Client: My target is a transposon-transfer assisting protein from Eubacteriales, possibly just one domain: MIEFSPDEKMMILLYSPGTRSGLIAELKMMQSQLMISEKRLLRLSESVLQKLNKMNDAEFEDMDFFE

The starting nanobody is: QVQLQESGGGLVQAGGSLRLSCAASGNTSNISATGWYRQAPGKERELVASISRRGRAEYADSVKGRFTISRDNAKNTVYLQMNSLKPEDTAVYYCAAVTTYRGPGSSYRGKGTIYWGQGTQVTVSS

Co-folded model of the target and the binder:
């Protein structure tokens, strides 16, 4: 079972347009705009992206990030 | 459109307790989650605790069992009860709220917007 940390869930809440593929695109766009000093956001978003790539759309839609 | 005001910080001895408050005003009905973050000098900001619209609380490993996040909907206020405080808990604590849009149907929403409070200092002496 793929689980997200609380900090990762906050990032998903902030960036997700509601679909797995849309979230992947938004996170990659955000990464491309990071300054070199923003290492936390880079690390956190890389972790989220790795987890998103290990799941399918149905698994993502079944998750309750807004419980 | 959301304003957050933290209070409750201060100086406390190790082992002591503090309760932080985060009062929200403005268009608070769209808040999907509220979190407490902290930032010590020279360190990155980190999430300490979060609470969802439906009341699900989550915690960083470093504070589990010592900190409790809660919400009073009548007052639009989120609290962080901090017990068994340690010098390493010393930081500026920030309240943050994420708002999201929920359209027709449970699956639609746009990207969120994050709002921050000004921060409140917590200092734990040894």
């Amino acid at each position: 079972m793929i689980e997200f940390s609380p900090d990762e869930k906050m990032m998903i809440l902030l960036y997700s347009p509601g679909t797995r593929s849309g979230l992947i695109a938004e996170l990659k766009m955000m990464q491309s705009q990071l300054m070199i000093s923003e290492k936390r956001l880079l690390r956190l978003s890389e972790s989220v992206l790795q987890k998103l790539n290990k799941m399918n759309d149905a698994e993502f839609e079944d998750m309750d990030f807004f419980e | 459109q959301v304003q957050l005001q933290e209070s409750g910080g201060g100086l406390v001895q190790a082992g002591g307790s503090l309760r932080l408050s985060c009062a929200a005003s403005g268009n608070t009905s769209n808040i999907s989650a509220t979190g407490w973050y902290r930032q010590a000098p020279g360190k990155e900001r980190e999430l300490v605790a979060s609470i969802s619209r439906r009341g699900r609380a989550e915690y960083a490993d470093s504070v589990k069992g010592r900190f409790t996040i809660s919400r009073d909907n009548a007052k639009n206020t989120v609290y962080l009860q901090m017990n068994s405080l340690k010098p390493e808990d010393t930081a500026v604590y920030y309240c943050a709220a994420v708002t999201t849009y929920r359209g027709p149907g449970s699956s639609y929403r746009g990207k969120g917007t994050i709002y921050w409070g000004q921060g409140t200092q917590v200092t734990v002496s040894s």

Where do they meet?

Consultant: The binder's CDR1 and CDR3 loops cover a hydrophobic helical patch, target Met10, Leu13 and Leu14. CDR2 meets target Lys9 and the terminal Glu67, while the framework reaches target Pro6, Asp7, Arg40 and Arg43. Numbering runs sequentially along each chain, without an antibody scheme. Every structure and outcome here is computed, and none is measured in a lab.

Client: What does mutating the binder's glycine 35 to phenylalanine do?

Consultant: It is predicted to be harmful, so the starting design remains the template, our best so far. In CDR1, Gly35 only grazes target Met10, whereas the ring rests against Met10 and Phe66. New hydrogen bonds appear elsewhere, but binder Ser32, Ala33 and Leu47 lose contacts, which may outweigh the gains.

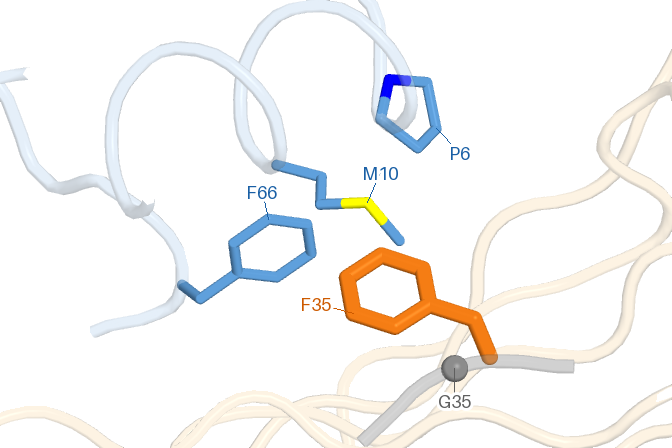
Glycine 35 to phenylalanine, with the old residue gray, the new orange, and target Pro6, Met10 and Phe66 blue. Dashes in these pictures mark polar contacts in a single prediction; the discussion ignores those that don't recur across predictions.

Client: What about glycine 35 to phenylalanine together with tyrosine 108 to tryptophan and isoleucine 114 to glutamate?

Consultant: That mutant is superior by the score and becomes the template. In CDR3, Tyr108 has no stable contact, but Trp108 lies against target Ile12, Leu13, Ser16 and Phe65. Binder Phe35 meets target Met10, Glu114 keeps the contact with target Leu14, and framework Tyr37 gains a hydrogen bond to target Asp7. The larger tryptophan ring plausibly buries more hydrophobic surface, though its share cannot be separated from the other mutations.

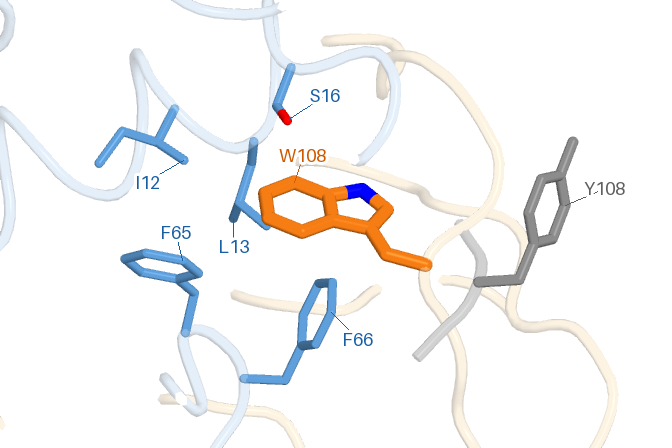
Tyrosine 108 to tryptophan near target Ile12, Leu13, Ser16 and Phe65, with the old binder overlaid on the new pose.

Client: And lysine 111 to aspartate?

Consultant: By the model, it is far less likely to bind. In CDR3, Lys111 lies along target Leu14 and Tyr15 and forms a salt bridge with Glu26. The mutant cannot be placed reliably, but a short acid would presumably lose that reach and repel the glutamate.

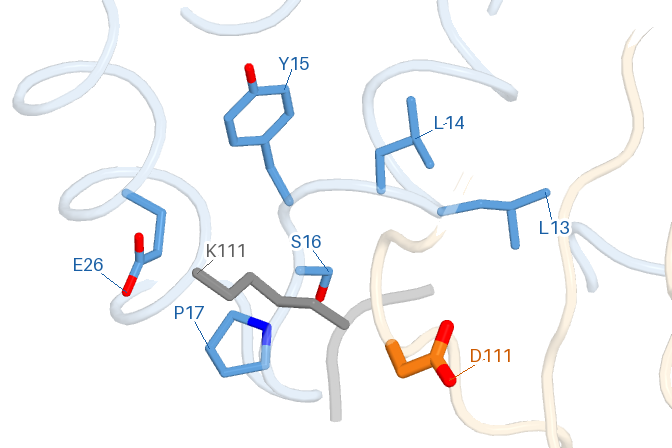
Lysine 111 to aspartate, overlaid on the template pose near target Leu14, Tyr15 and Glu26.

Client: How does phenylalanine 35 to isoleucine fare?

Consultant: It is far inferior by the score. Phe35 sits against target Met10, and no dependable complex emerges with isoleucine. A shorter, branched side chain may fail to fill the ring's space.

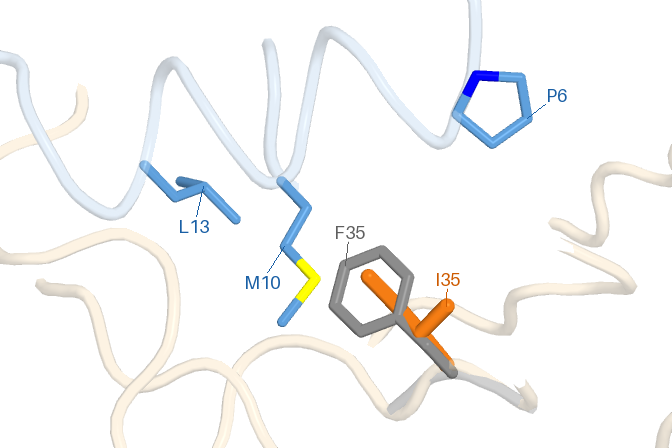
Phenylalanine 35 to isoleucine, overlaid on the template pose near target Pro6, Met10 and Leu13.

Client: Suppose we combine serine 32 to arginine, serine 50 to glycine and serine 52 to threonine?

Consultant: The set is predicted to be very harmful. In CDR1, Ser32 brushes target Phe66; in CDR2, Ser50 brushes target Pro6 and Ser52 rests on Phe66. The mutant's position is uncertain, and no single mutation can be blamed.

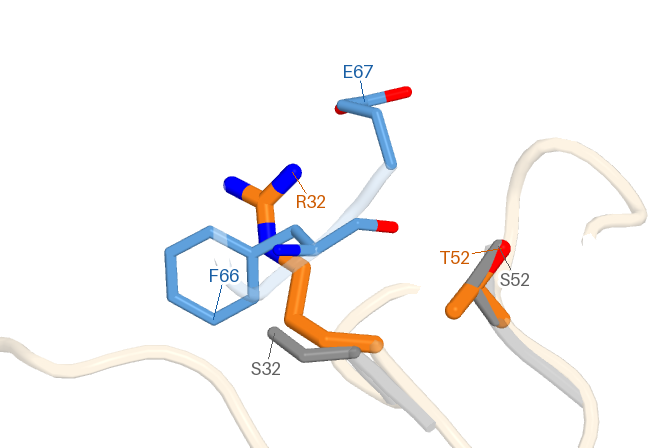
Serine 32 to arginine and serine 52 to threonine, overlaid on the template pose near target Phe66 and Glu67.

Client: What about arginine 54 to tyrosine?

Consultant: Binding becomes much less likely, by the model. Arg54 in CDR2 lies against target Glu67. The mutant has no trustworthy pose, but losing a positive charge beside the acidic tail is a plausible cost.

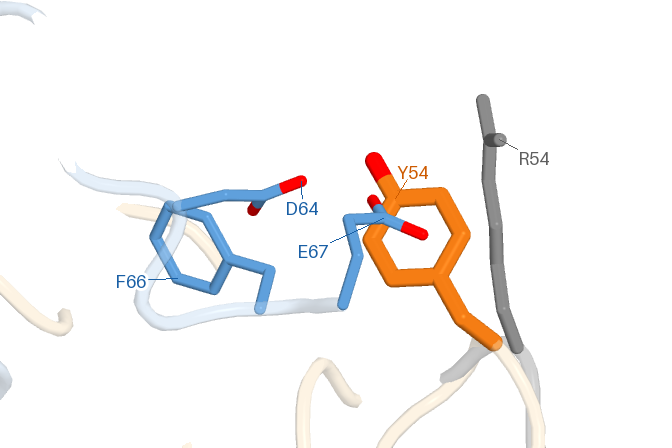
Arginine 54 to tyrosine, overlaid on the template pose near target Asp64, Phe66 and Glu67.

Client: And serine 52 to lysine?

Consultant: This is predicted to be very harmful. Ser52 touches target Phe66, and the lysine mutant finds no clear placement. Its charge might be unwelcome near target Lys9.

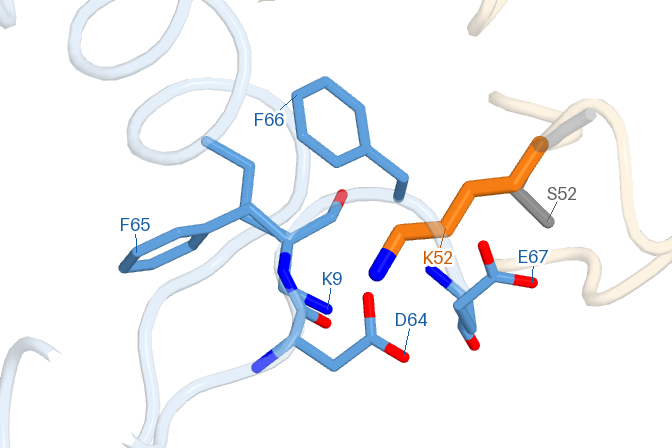
Serine 52 to lysine, overlaid on the template pose near target Lys9, Phe66 and Glu67.

Client: What about serine 52 to tyrosine?

Consultant: The model rates it more likely to bind, and it joins the template. Tyr52 trades the contact with target Phe66 for one with Lys9. Binder Arg54 gains a backbone hydrogen bond with target Phe66, and binder Arg56 a salt bridge with Glu67. An uncharged ring can lie along lysine's carbon chain, which may settle CDR2 against the tail.

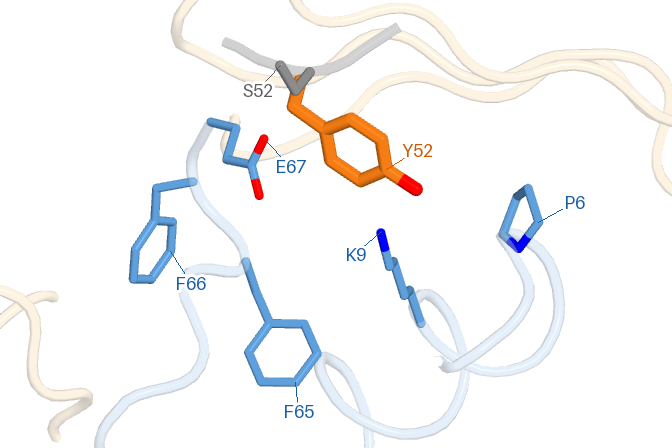
Serine 52 to tyrosine near target Pro6, Lys9, Phe66 and Glu67.

Client: With Tyr52 present, what does arginine 54 to tyrosine do?

Consultant: It comes out far inferior by the score. Arg54 now contacts target Phe66 and Glu67 and bonds to both, backbone to backbone. Tyrosine could in principle keep those bonds, yet no reliable complex appears, suggesting that the side chain matters.

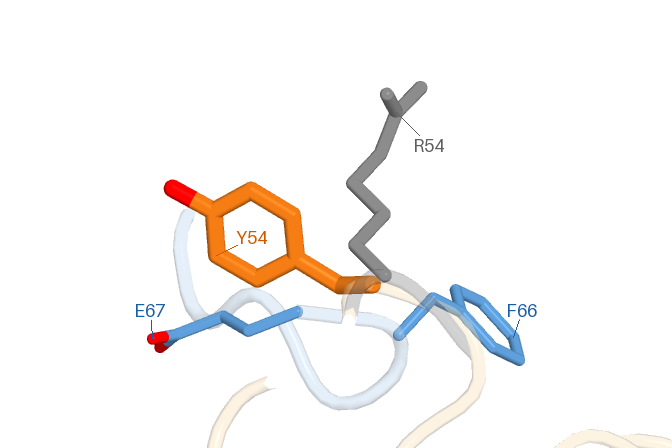
Arginine 54 to tyrosine, overlaid on the template pose near target Phe66 and Glu67.

Client: And glycine 55 to histidine?

Consultant: The prediction is that it does great harm. Gly55 makes a backbone hydrogen bond with target Glu67, while His55 has no lasting contact. Binder Tyr52 also leaves target Lys9, and Arg54 loses its backbone bond to target Phe66, though both find other contacts. The loop may need glycine's flexibility.

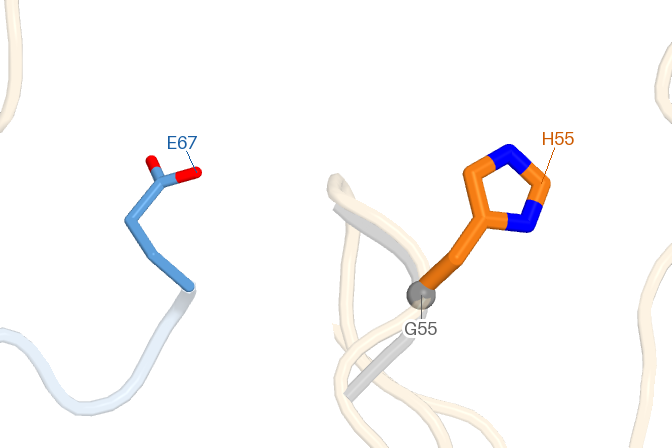
Glycine 55 to histidine near target Glu67.

Client: How about serine 32 to tyrosine, tyrosine 52 to serine and arginine 54 to glutamate?

Consultant: That mutant is far less likely to bind, by the model. In the template, Ser32 touches target Phe66, Tyr52 meets target Lys9, and Arg54 holds the tail. The new arrangement is unresolved; undoing Tyr52 and putting an acid near target Glu67 could both contribute.

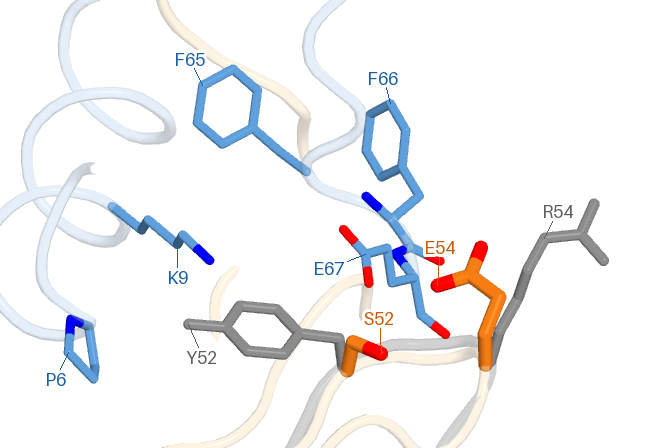
Arginine 54 to glutamate and tyrosine 52 to serine, overlaid on the template pose near target Lys9, Phe66 and Glu67.

Client: What does glutamate 114 to phenylalanine do?

Consultant: By the score, it is much inferior. Glu114 rests against target Leu14, and the mutant has no convincing pose. A ring might seem suited to leucine, so this contact does not explain the result.

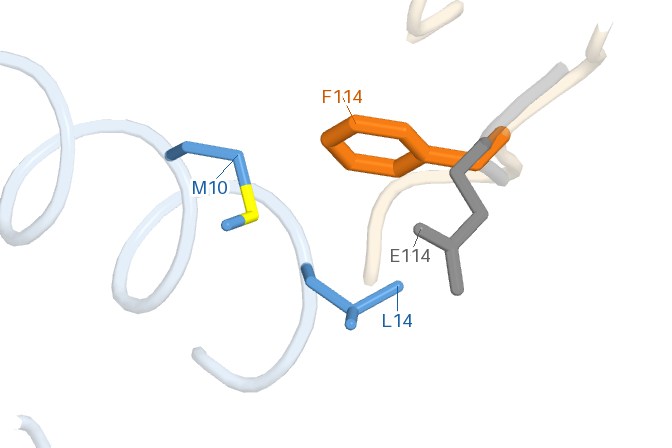
Glutamate 114 to phenylalanine near target Met10 and Leu14.

Client: And arginine 56 to methionine?

Consultant: It is predicted to be strongly harmful. Arg56 in CDR2 sits near the like charge of target Lys9 but forms a salt bridge with Glu67. Methionine merely skims that lysine. The bridge apparently matters more than relief from repulsion.

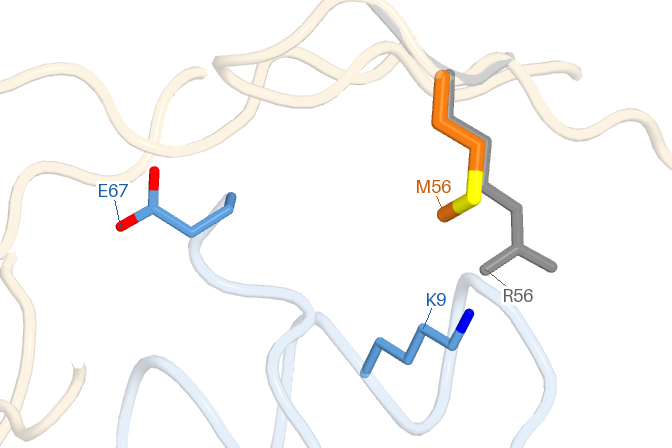
Arginine 56 to methionine near target Lys9 and Glu67.

Client: What about arginine 53 to glutamate?

Consultant: This mutation is predicted to be helpful and enters the template. Arg53 hardly reaches target Phe66, whereas Glu53 lies against it. An acid might also ease repulsion within the arginine-rich CDR2, although that is only an inference.

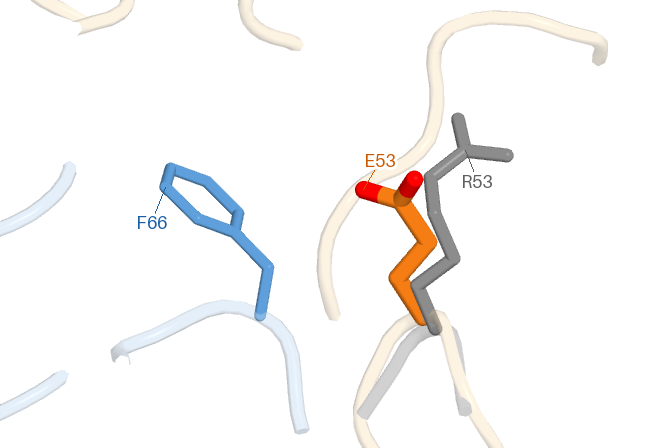
Arginine 53 to glutamate near target Phe66.

Client: Then glutamate 53 to serine?

Consultant: Serine is inferior by the score, so Glu53 stays. Ser53 hydrogen-bonds to the backbone of target Phe66 instead of resting against that residue. The bond seems not to repay the loss of the longer, charged side chain.

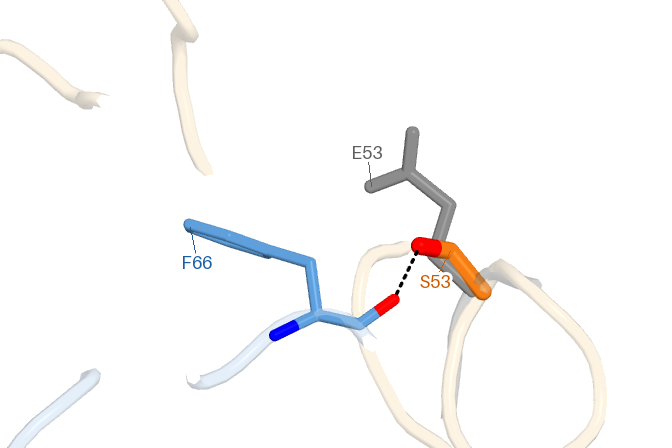
Glutamate 53 to serine near target Phe66.

Client: Suppose we combine phenylalanine 35 to leucine, arginine 54 to threonine and glycine 55 to leucine?

Consultant: The model makes binding far less likely. In this template, Phe35 covers target Met10, Arg54 forms a salt bridge with target Asp64, and both Arg54 and Gly55 bond to the tail's backbone. With the mutant's placement uncertain, any of the mutations could be responsible.

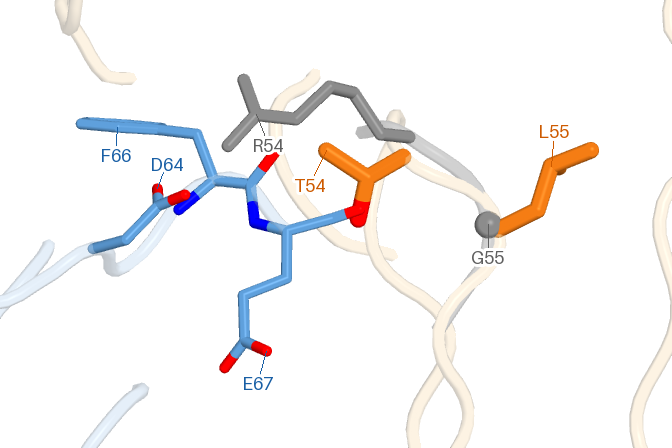
Arginine 54 to threonine and glycine 55 to leucine, overlaid on the template pose near target Asp64, Phe66 and Glu67.

Client: What about arginine 54 to lysine, arginine 109 to lysine and threonine 113 to valine?

Consultant: Together they are predicted to be very harmful. Besides Arg54's hold on the tail, CDR3's Arg109 touches target Phe66 and Thr113 grazes target Leu14. No credible pose results. Lysine keeps the charge but lacks arginine's flat, hydrogen-bonding tip, which may matter, though the valine could also be at fault.

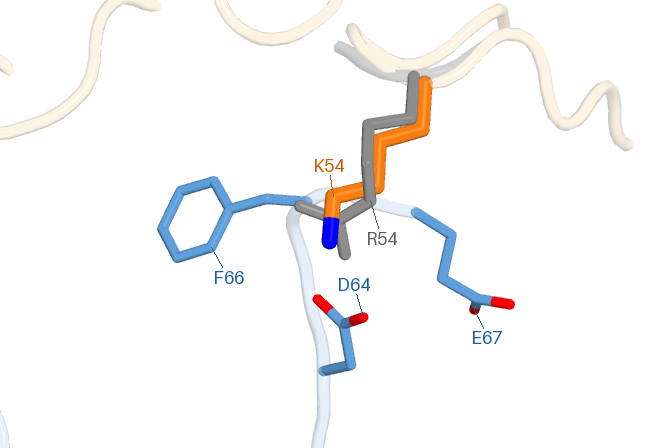
Arginine 54 to lysine, overlaid on the template pose near target Asp64, Phe66 and Glu67.

Client: And glutamate 58 to threonine?

Consultant: The score marks it as far inferior. Glu58 in CDR2 lies against target Pro6 and pairs with the charge of Lys9. The mutant cannot be positioned with confidence, but short, neutral threonine would forfeit that salt bridge.

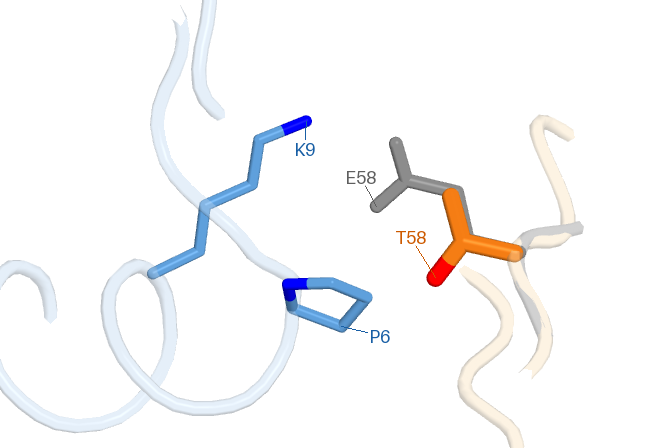
Glutamate 58 to threonine, overlaid on the template pose near target Pro6 and Lys9.

Client: How about arginine 54 to glutamate, threonine 113 to proline and glutamate 114 to threonine?

Consultant: It is much less likely to bind, by the model. Binder Arg54 pairs with target Asp64, while Thr113 and Glu114 border target Leu14. The mutant's geometry is unclear; charge reversal could repel the tail and proline could distort CDR3, but neither effect is isolated.

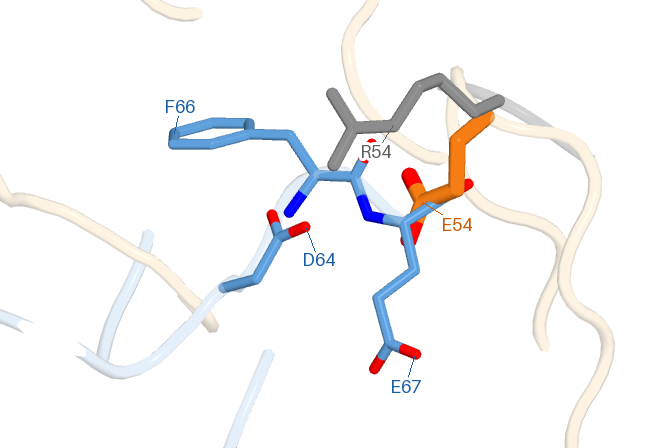
Arginine 54 to glutamate, overlaid on the template pose near target Asp64, Phe66 and Glu67.

Client: Which design is best overall?

Consultant: The template carrying Phe35, Tyr52, Glu53, Trp108 and Glu114. It is far superior to the start by the score, and its interface is confidently predicted. Its sequence is: QVQLQESGGGLVQAGGSLRLSCAASGNTSNISATFWYRQAPGKERELVASIYERGRAEYADSVKGRFTISRDNAKNTVYLQMNSLKPEDTAVYYCAAVTTYRGPGSSWRGKGTEYWGQGTQVTVSS

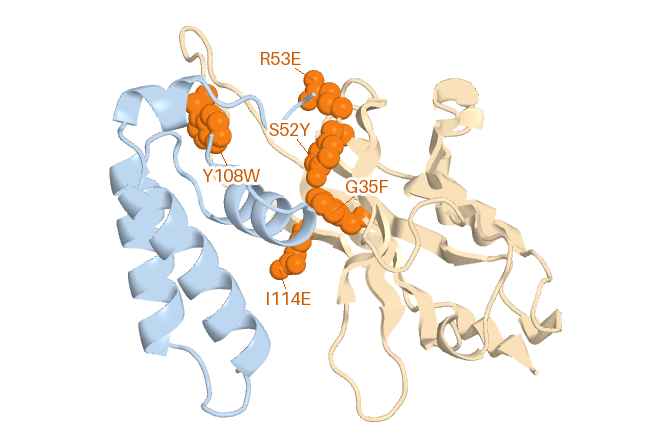
The final complex, with the target pale blue, the binder pale orange and the mutated side chains as orange spheres.

Client: So what does this target want from a binder?

Consultant: The predictions favor covering the hydrophobic patch and holding the acidic tail. Around the patch, they favor binder Phe35, Trp108 and Glu114 as a set, since Phe35 alone is harmful. Along the tail, they favor arginines at binder positions 54 and 56, glycine between them, and glutamate at 53. Target Lys9 is best met by binder Tyr52 and the acidic Glu58, and target Glu26 by the long, positive Lys111.

They argue against breaking those salt bridges, and against isoleucine at binder position 35, lysine at 52, tyrosine at 54, histidine at 55 or phenylalanine at 114.